# Mutating a nanobody against a DeoR family regulator

The target is a DeoR family transcriptional regulator from Actinomycetes, possibly a single domain: MASLSEFDREQAILSELDANGRVEVSDLSHRFGVSTVTVRKDLEGLERRGMLRRIRGGALVAPRVDEGAFDVRHRIAADAKRAVARQAAALVRPGDVIAVDSSTTCYYLAEELLRVQPLTVITNGLRTSSLLLQQSEAAVIMPGGVLRRASESMVGFLSDVLTGRGRVDKGFFGLVGLSLERGLLDLTPEEAHAKAALAQTCRQVYALFDSSKIERFGTHSFATIDRVTRLISDDGVPKEVHREWTRAGVAWDLVTPQAEEPARPARWRG

The starting nanobody, numbered sequentially, is: DVQLQASGGGSVQAGGSLRLSCVASQNIDDFFPVGWYRQVPGSQRERVALINDDVINYAGSVEGRFTISRDNAKNSIYLQMNNLKPEDSAVYYCRAFYYDDYWGQGTQVTVSS

Co-folded model of the target and the binder:
Amino acid sequence: MASLSEFDREQAILSELDANGRVEVSDLSHRFGVSTVTVRKDLEGLERRGMLRRIRGGALVAPRVDEGAFDVRHRIAADAKRAVARQAAALVRPGDVIAVDSSTTCYYLAEELLRVQPLTVITNGLRTSSLLLQQSEAAVIMPGGVLRRASESMVGFLSDVLTGRGRVDKGFFGLVGLSLERGLLDLTPEEAHAKAALAQTCRQVYALFDSSKIERFGTHSFATIDRVTRLISDDGVPKEVHREWTRAGVAWDLVTPQAEEPARPARWRG
Amino acid sequence: DVQLQASGGGSVQAGGSLRLSCVASQNIDDFFPVGWYRQVPGSQRERVALINDDVINYAGSVEGRFTISRDNAKNSIYLQMNNLKPEDSAVYYCRAFYYDDYWGQGTQVTVSS
């Protein structure tokens, strides 16, 4: 509780924002033993540097630019994602070594693979790895790295276990957008680099996406269209796009989404 | 380090045929995709034909006229081009992917009317 410099106050403010998501001018004034005018100046300086967003009476954590929370994305276009995942699951055979990324569409794929044995799955997705670990017999390999909160994924891989020659049979990847010219797209360089690292180890690469992703914006490419063995999407893909891309040599599986079905009881599955 | 050597280009009249060859400096059994691209000056390189594991894809403009094949025993990729048209004139590049892209140096195809 010694006297606090401007630097010390700023670090304390940022630490509290990190812990609590917000700060209040009155609370900071009391704790630091300085005037509310001084605290507002501290917040103004931090906001100018992009480290927080001021609100009446305090500040909030600065907004992050990312793909949004996993649980939210998991519910968007769920019927299409589930149909796409079922089609992709038919490509996986017992004994395969596969890569499965952190996407919510590939999470649905992992749900379809719970009974496939033996299976080895390399994934950077925390939710996907946990599902497979808890509910399947698959051997699960995670490359290590830094965790991203929004995607719930590992990026910046610490292990080069994936650097061997094409010994991963099939890789399955979600995306935020795609086009013939730009390939498969994501919103952050860290996620794109992680997906690219996984994809380069795979003999076959499958892109799994609901049709809303066609020509949708993304900032970073992680694979060219030519790397993709097949695109797997729902039948909402515009006929014009399907025709034009097929003429350009793109291979497709288009599936019809079904209405959401309740989970079947375990005794029902025999 | 993989080197690809493309050959078989040349001049031919419309309606004619050519066969392009691409020989790799090492075994390419595990390289996917492998294939052929072409480029006209001032344009981007465009896909002509790919073998991606058990899937073979052709650009619509060449389907039915071109046939891609590979001979793993000879570390080679081929493109048989039949019924050639003036718009097929380009530099043709072979490609093979294994962790990185490997490209041939190109071979010129010129189709006169």
């Amino acid at each position: 509780m010694a006297s606090l410099s401007e630097f010390d106050r700023e670090q304390a403010i940022l630490s509290e924002l990190d812990a609590n998501g917000r700060v209040e001018v009155s609370d900071l004034s009391h704790r630091f033993g300085v005037s509310t005018v001084t605290v507002r100046k501290d917040l103004e300086g931090l906001e100018r540097r992009g480290m927080l967003r001021r609100i009446r009476g305090g500040a909030l954590v600065a907004p992050r630019v990312d793909e949004g929370a996993f649980d939210v994305r998991h519910r968007i276009a769920a019927d299409a994602k589930r149909a796409v995942a079922r089609q992709a699951a038919a490509l996986v055979r017992p004994g395969d070594v596969i890569a499965v990324d952190s996407s919510t569409t590939c999470y649905y794929l992992a749900e379809e693979l719970l009974r496939v044995q033996p299976l080895t799955v390399i994934t950077n997705g925390l939710r996907t790895s946990s599902l497979l670990l808890q509910q399947s017999e698959a051997a699960v390999i995670m490359p290590g790295g830094v965790l991203r909160r929004a995607s719930e994924s590992m990026v910046g891989f610490l292990s080069d276990v994936l650097t061997g020659r094409g010994r991963v049979d099939k890789g399955f990847f979600g995306l935020v957008g795609l086009s013939l010219e730009r390939g498969l797209l994501d919103l952050t360089p860290e996620e794109a680099h992680a997906k690219a690292a996984l994809a380069q180890t795979c003999r076959q690469v499958y892109a799994l996406f609901d049709s809303s992703k066609i020509e949708r914006f993304g900032t970073h490419s992680f694979a060219t269209i030519d790397r993709v063995t097949r695109l797997i999407s729902d039948d909402g893909v515009p006929k014009e796009v399907h025709r034009e891309w097929t003429r350009a040599g793109v291979a497709w599986d288009l599936v019809t989404p079904q209405a959401e079905e309740p989970a079947r009881p375990a005794r029902w599955r025999g | 380090d993989v080197q690809l050597q493309a050959s078989g280009g040349g001049s031919v009249q419309a309606g004619g045929s050519l066969r392009l060859s691409c020989v790799a400096s090492q075994n390419i059994d595990d390289f996917f995709p492998v294939g052929w691209y072409r480029q006209v000056p001032g344009s981007q390189r465009e896909r002509v034909a790919l073998i991606n594991d058990d899937v073979i894809n052709y650009a619509g403009s060449v389907e039915g006229r071109f046939t891609i094949s590979r001979d793993n025993a000879k570390n080679s990729i081929y493109l048989q081009m039949n019924n050639l048209k003036p718009e097929d004139s380009a530099v043709y590049y072979c490609r093979a992917f294994y962790y990185d892209d490997y490209w041939g140096q190109g071979t010129q195809v010129t189709v006169s009317s």

All structures and binding effects here are computed, and none is measured.

1. The first round pairs P33->N in the binder's CDR1 with Y99->R in CDR3. P33 rests against target R227, while Y99 lies on target T163, Q200 and T201 and hydrogen-bonds to the T163 backbone. Computed binding is essentially unaltered, so the starting design remains the incumbent. N33 still meets R227, and R99 turns to target L162 and forms a salt bridge with D160, perhaps trading one useful set of contacts for another.

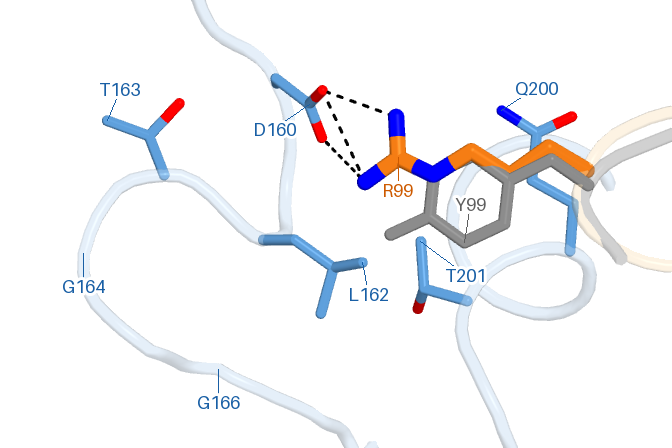
Y99->R near target D160, L162, T163 and Q200, with the old side chain gray, the new one orange and target residues blue. Here and below, any dashes link polar atoms that lie close in one sampled model; the text counts only contacts that most of the models share.

2. Next come Y58->H in CDR2, where the tyrosine grazes target T246 and G249, and Y99->N, replacing the ring on target T163, Q200 and T201. The pair renders the binder about as sticky as before in the model, and the incumbent stays. H58 makes no lasting contact and N99 only brushes target R165 and Q200, suggesting that neither tyrosine is essential at this stage.

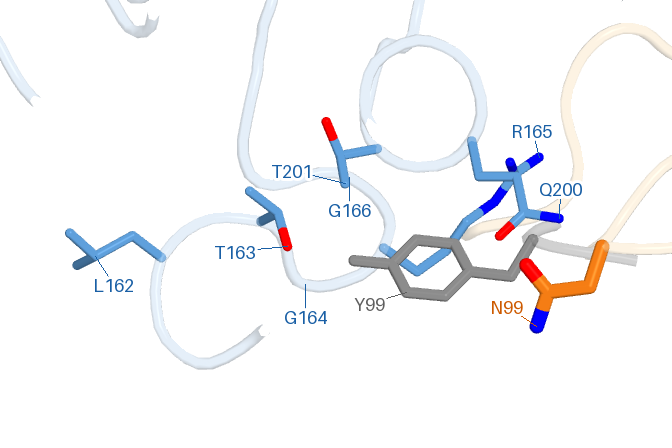
Y99->N beside target T163, R165, Q200 and T201.

3. F32->R replaces a CDR1 ring lying against target R203, and Y58->V shortens the tyrosine near target T246 and G249. The modelled variant is seemingly a weaker binder and is dropped. It has no reliable pose. A positive charge beside R203 may be repelled, though the two mutations cannot be separated.

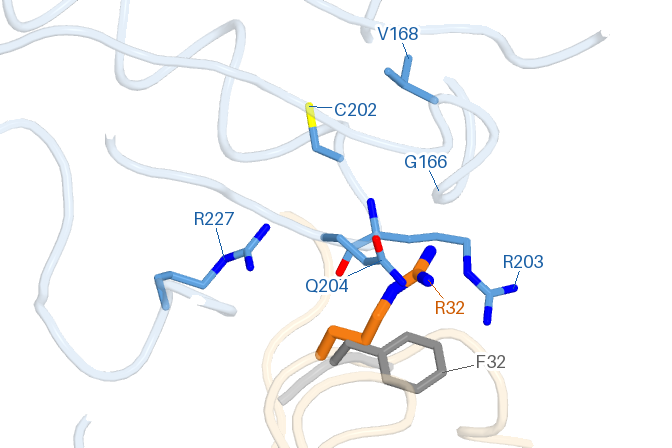
F32->R, overlaid on the earlier pose, near target C202, R203 and Q204.

4. P33->T changes the proline against target R227, and R95->F changes a CDR3 arginine in light contact with target D226 and R227. Predicted association deteriorates, and the incumbent stands. The variant's placement is uncertain, but losing a positive charge near the acidic D226 is one plausible cost.

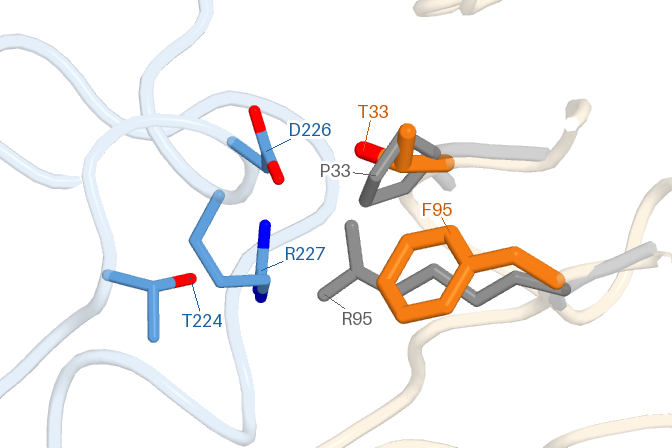
P33->T and R95->F, overlaid on the earlier pose, by target T224, D226 and R227.

5. D53->S alters a CDR2 aspartate that forms a salt bridge with target R203 and hydrogen-bonds to target Q204. The computation gives weaker binding, so the mutation is discarded. No dependable pose emerges. Since serine is neutral and this mutation stands alone, the lost charge pairing is a likely cause.

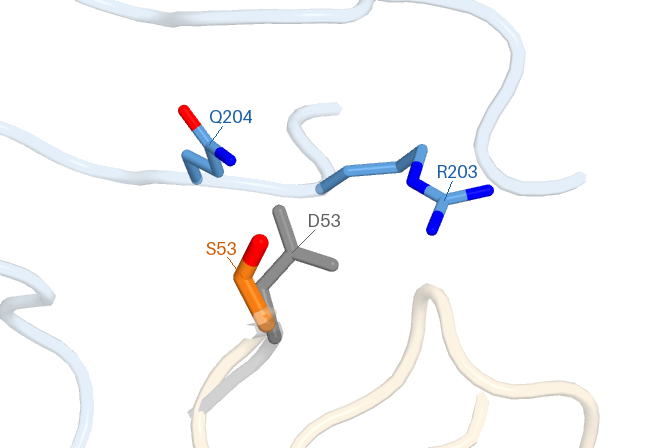
D53->S, overlaid on the earlier pose, beside target R203 and Q204.

6. F97->Y adds a hydroxyl to the CDR3 ring that lies against R227, in a target helix. This renders the binder stickier in the model, and the variant becomes the incumbent. Y97 keeps the R227 contact, while binder N52 gains contact with target Q204. An aromatic face suits arginine's flat guanidinium group, but both rings offer one, so the contacts do not clearly explain the gain.

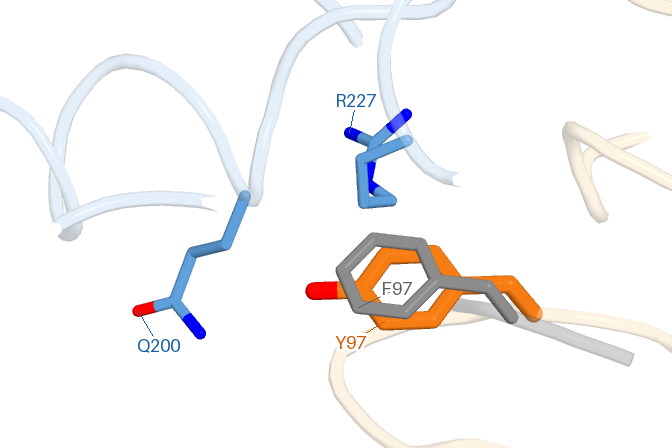
F97->Y with target Q200 and R227.

7. F32->W enlarges the ring against target R203, and D54->H replaces a CDR2 hydrogen-bond partner of target Q204. The modelled variant is seemingly a far weaker binder and is set aside. It cannot be placed with confidence. Crowding by tryptophan or loss of the aspartate could be responsible.

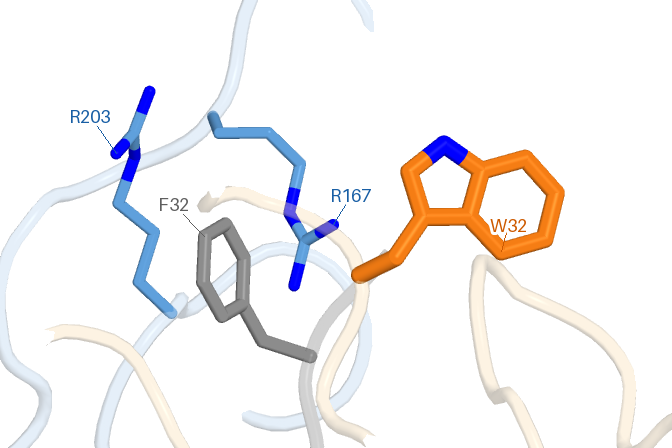
F32->W, overlaid on the earlier pose, near target R167 and R203.

8. N52->H changes a CDR2 residue that touches and hydrogen-bonds to target Q204 and T229, while Y98->S removes a CDR3 ring resting on target R167. Predicted association improves greatly, and both mutations enter the incumbent. H52 retains the hydrogen bond and packing with T229. S98 lies against target R165 and makes a backbone hydrogen bond with target R227. Binder D30, F32 and L50 gain contacts with target R165, G166 and D226, respectively. The small serine may let CDR3 settle closer, but the credit belongs to the pair.

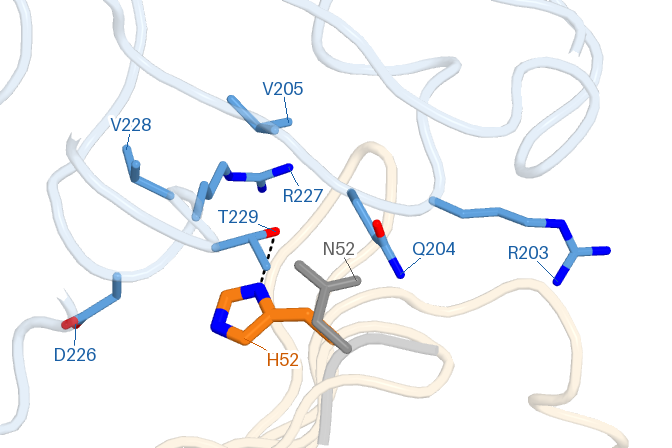
N52->H among target Q204, D226, R227 and T229.

9. F31->E puts an acid in CDR1 where the ring skims target R165, and Y99->T shrinks the tyrosine now lying on target R165 and Q200. Computed binding is much weaker, and neither mutation is kept. No trustworthy pose shows why. Position 99 tolerated substitutions earlier, so either F31 matters more than its light contact suggests or Y99 has become more important.

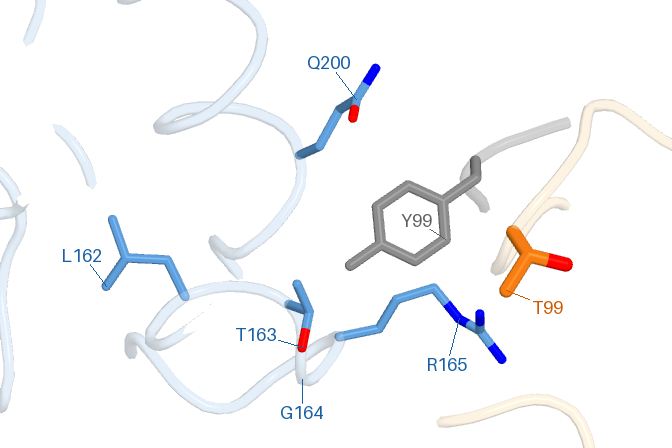
Y99->T, overlaid on the earlier pose, near target T163, R165 and Q200.

10. F31->V trims the same ring near target R165. It comes with Y97->E, replacing a tyrosine that touches target D226 and R227 and now hydrogen-bonds to D226. The pair renders the binder far less sticky in the model and is rejected. The pose is unresolved, but glutamate gives up the aromatic surface and may repel D226. The loss of F31 could also contribute.

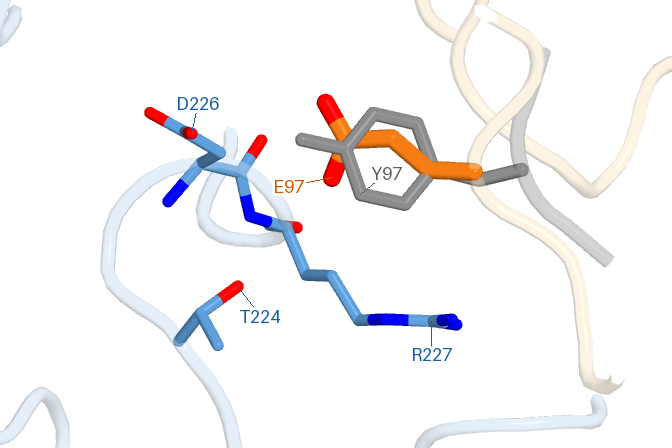
Y97->E, overlaid on the earlier pose, by target D226 and R227.

11. F32->D replaces the ring against target G166 and R203, and S98->W enlarges the serine that meets target R165 and R227. The modelled variant is seemingly a much weaker binder, so the incumbent carries on. Without a reliable pose, the reasons are tentative: aspartate could complement R203's charge but cannot reproduce the ring's packing, and tryptophan may crowd CDR3.

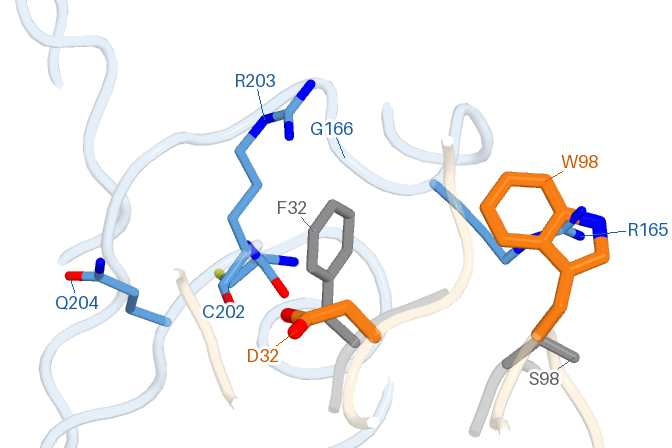
F32->D and S98->W, overlaid on the earlier pose, near target R165, G166 and R203.

12. Y58->L replaces a tyrosine that just reaches target G249, and Y97->F removes the hydroxyl from the ring on target D226 and R227. Predicted association improves, making this the incumbent. L58 has no persistent contact, while F97 still lies on D226 and R227. Binder D30, F97 and S98 gain backbone hydrogen bonds with target R165, and binder Y99 gains one with R227, which may account for the improvement. Although this undoes round 6, the surrounding sequence has changed and Y58->L comes too, so phenylalanine alone cannot claim the gain.

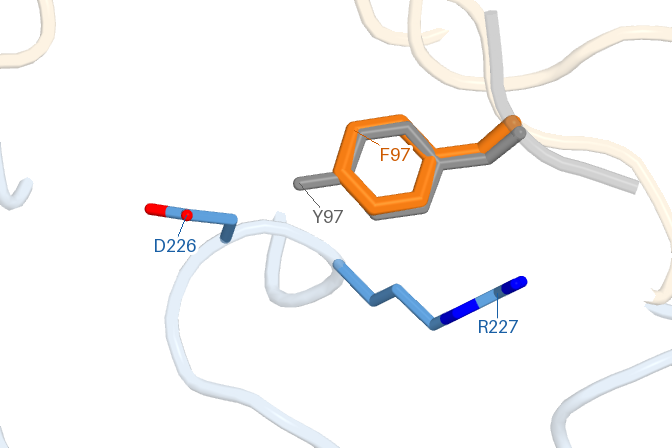
Y97->F beside target D226 and R227.

13. F32->V substitutes a small branched side chain for the ring on target R203. The computation gives far weaker binding, and F32 is retained. V32 makes no stable contact, the pose shifts, binder D30 leaves target R165, and binder D53 stops packing against R203. This single mutation suggests that the ring braces the contacts around it.

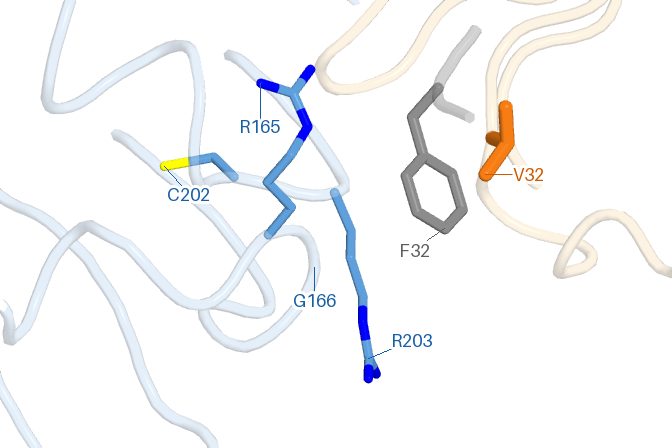
F32->V near target R165, G166, C202 and R203.

14. D53->T changes the aspartate that touches target Q204 and pairs with target R203, while F97->L replaces the ring on target D226 and R227. Together they render the binder much less sticky in the model and are not adopted. T53 still touches R203 and hydrogen-bonds to Q204, but the salt bridge is gone. L97 scarcely reaches R227, and several backbone hydrogen bonds with target R165 and R227 disappear. New contacts elsewhere apparently cannot replace the charge and the ring.

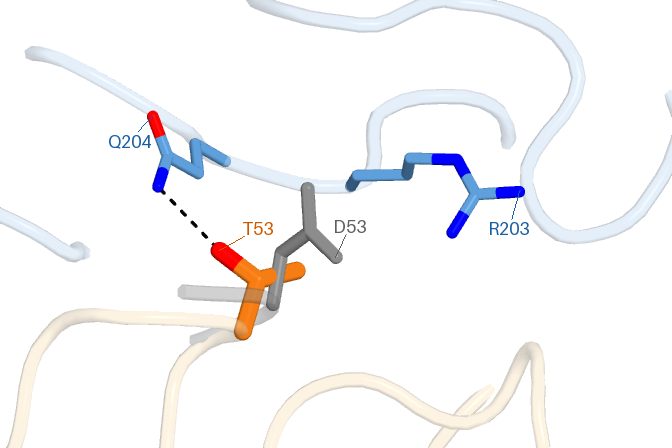
D53->T beside target R203 and Q204.

The best design overall comes from round 12 and carries N52->H, Y58->L and Y98->S. It has a confidently modelled interface and is predicted to bind far better than the start: DVQLQASGGGSVQAGGSLRLSCVASQNIDDFFPVGWYRQVPGSQRERVALIHDDVINLAGSVEGRFTISRDNAKNSIYLQMNNLKPEDSAVYYCRAFSYDDYWGQGTQVTVSS

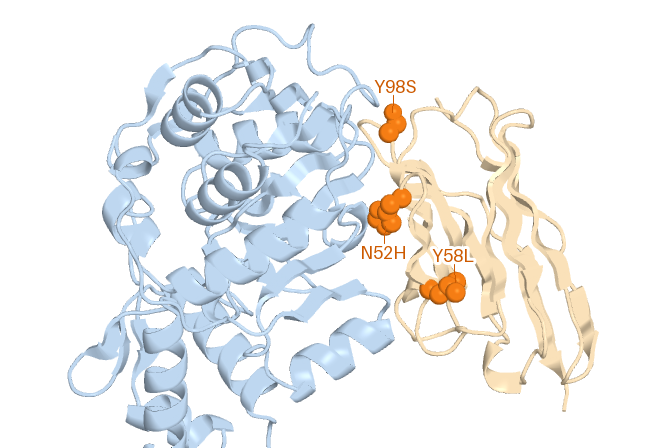
The whole final complex, with the target pale blue, the binder pale orange and side chains that differ from the start as orange spheres.

The predictions favor a binder that meets target R203 with phenylalanine at 32 and aspartate at 53, the two preferences best supported by single mutations. They also favor phenylalanine or tyrosine at binder position 97, against target D226 and R227. Binder Y37, R47 and R95 supply a hydrogen bond and salt bridges to D226, although none is tested alone. Histidine at 52, hydrogen-bonding to target T229, is favored together with a small serine at 98, in a CDR3 that makes backbone hydrogen bonds with target R165 and R227. Binder position 58 needs no steady contact.

The predictions argue against shrinking F32 or neutralizing D53. With less certainty, since the mutations come in pairs, they also disfavor charge or extra bulk at 32, a nonaromatic residue at 97, a large one at 98, and replacing F31 or D54.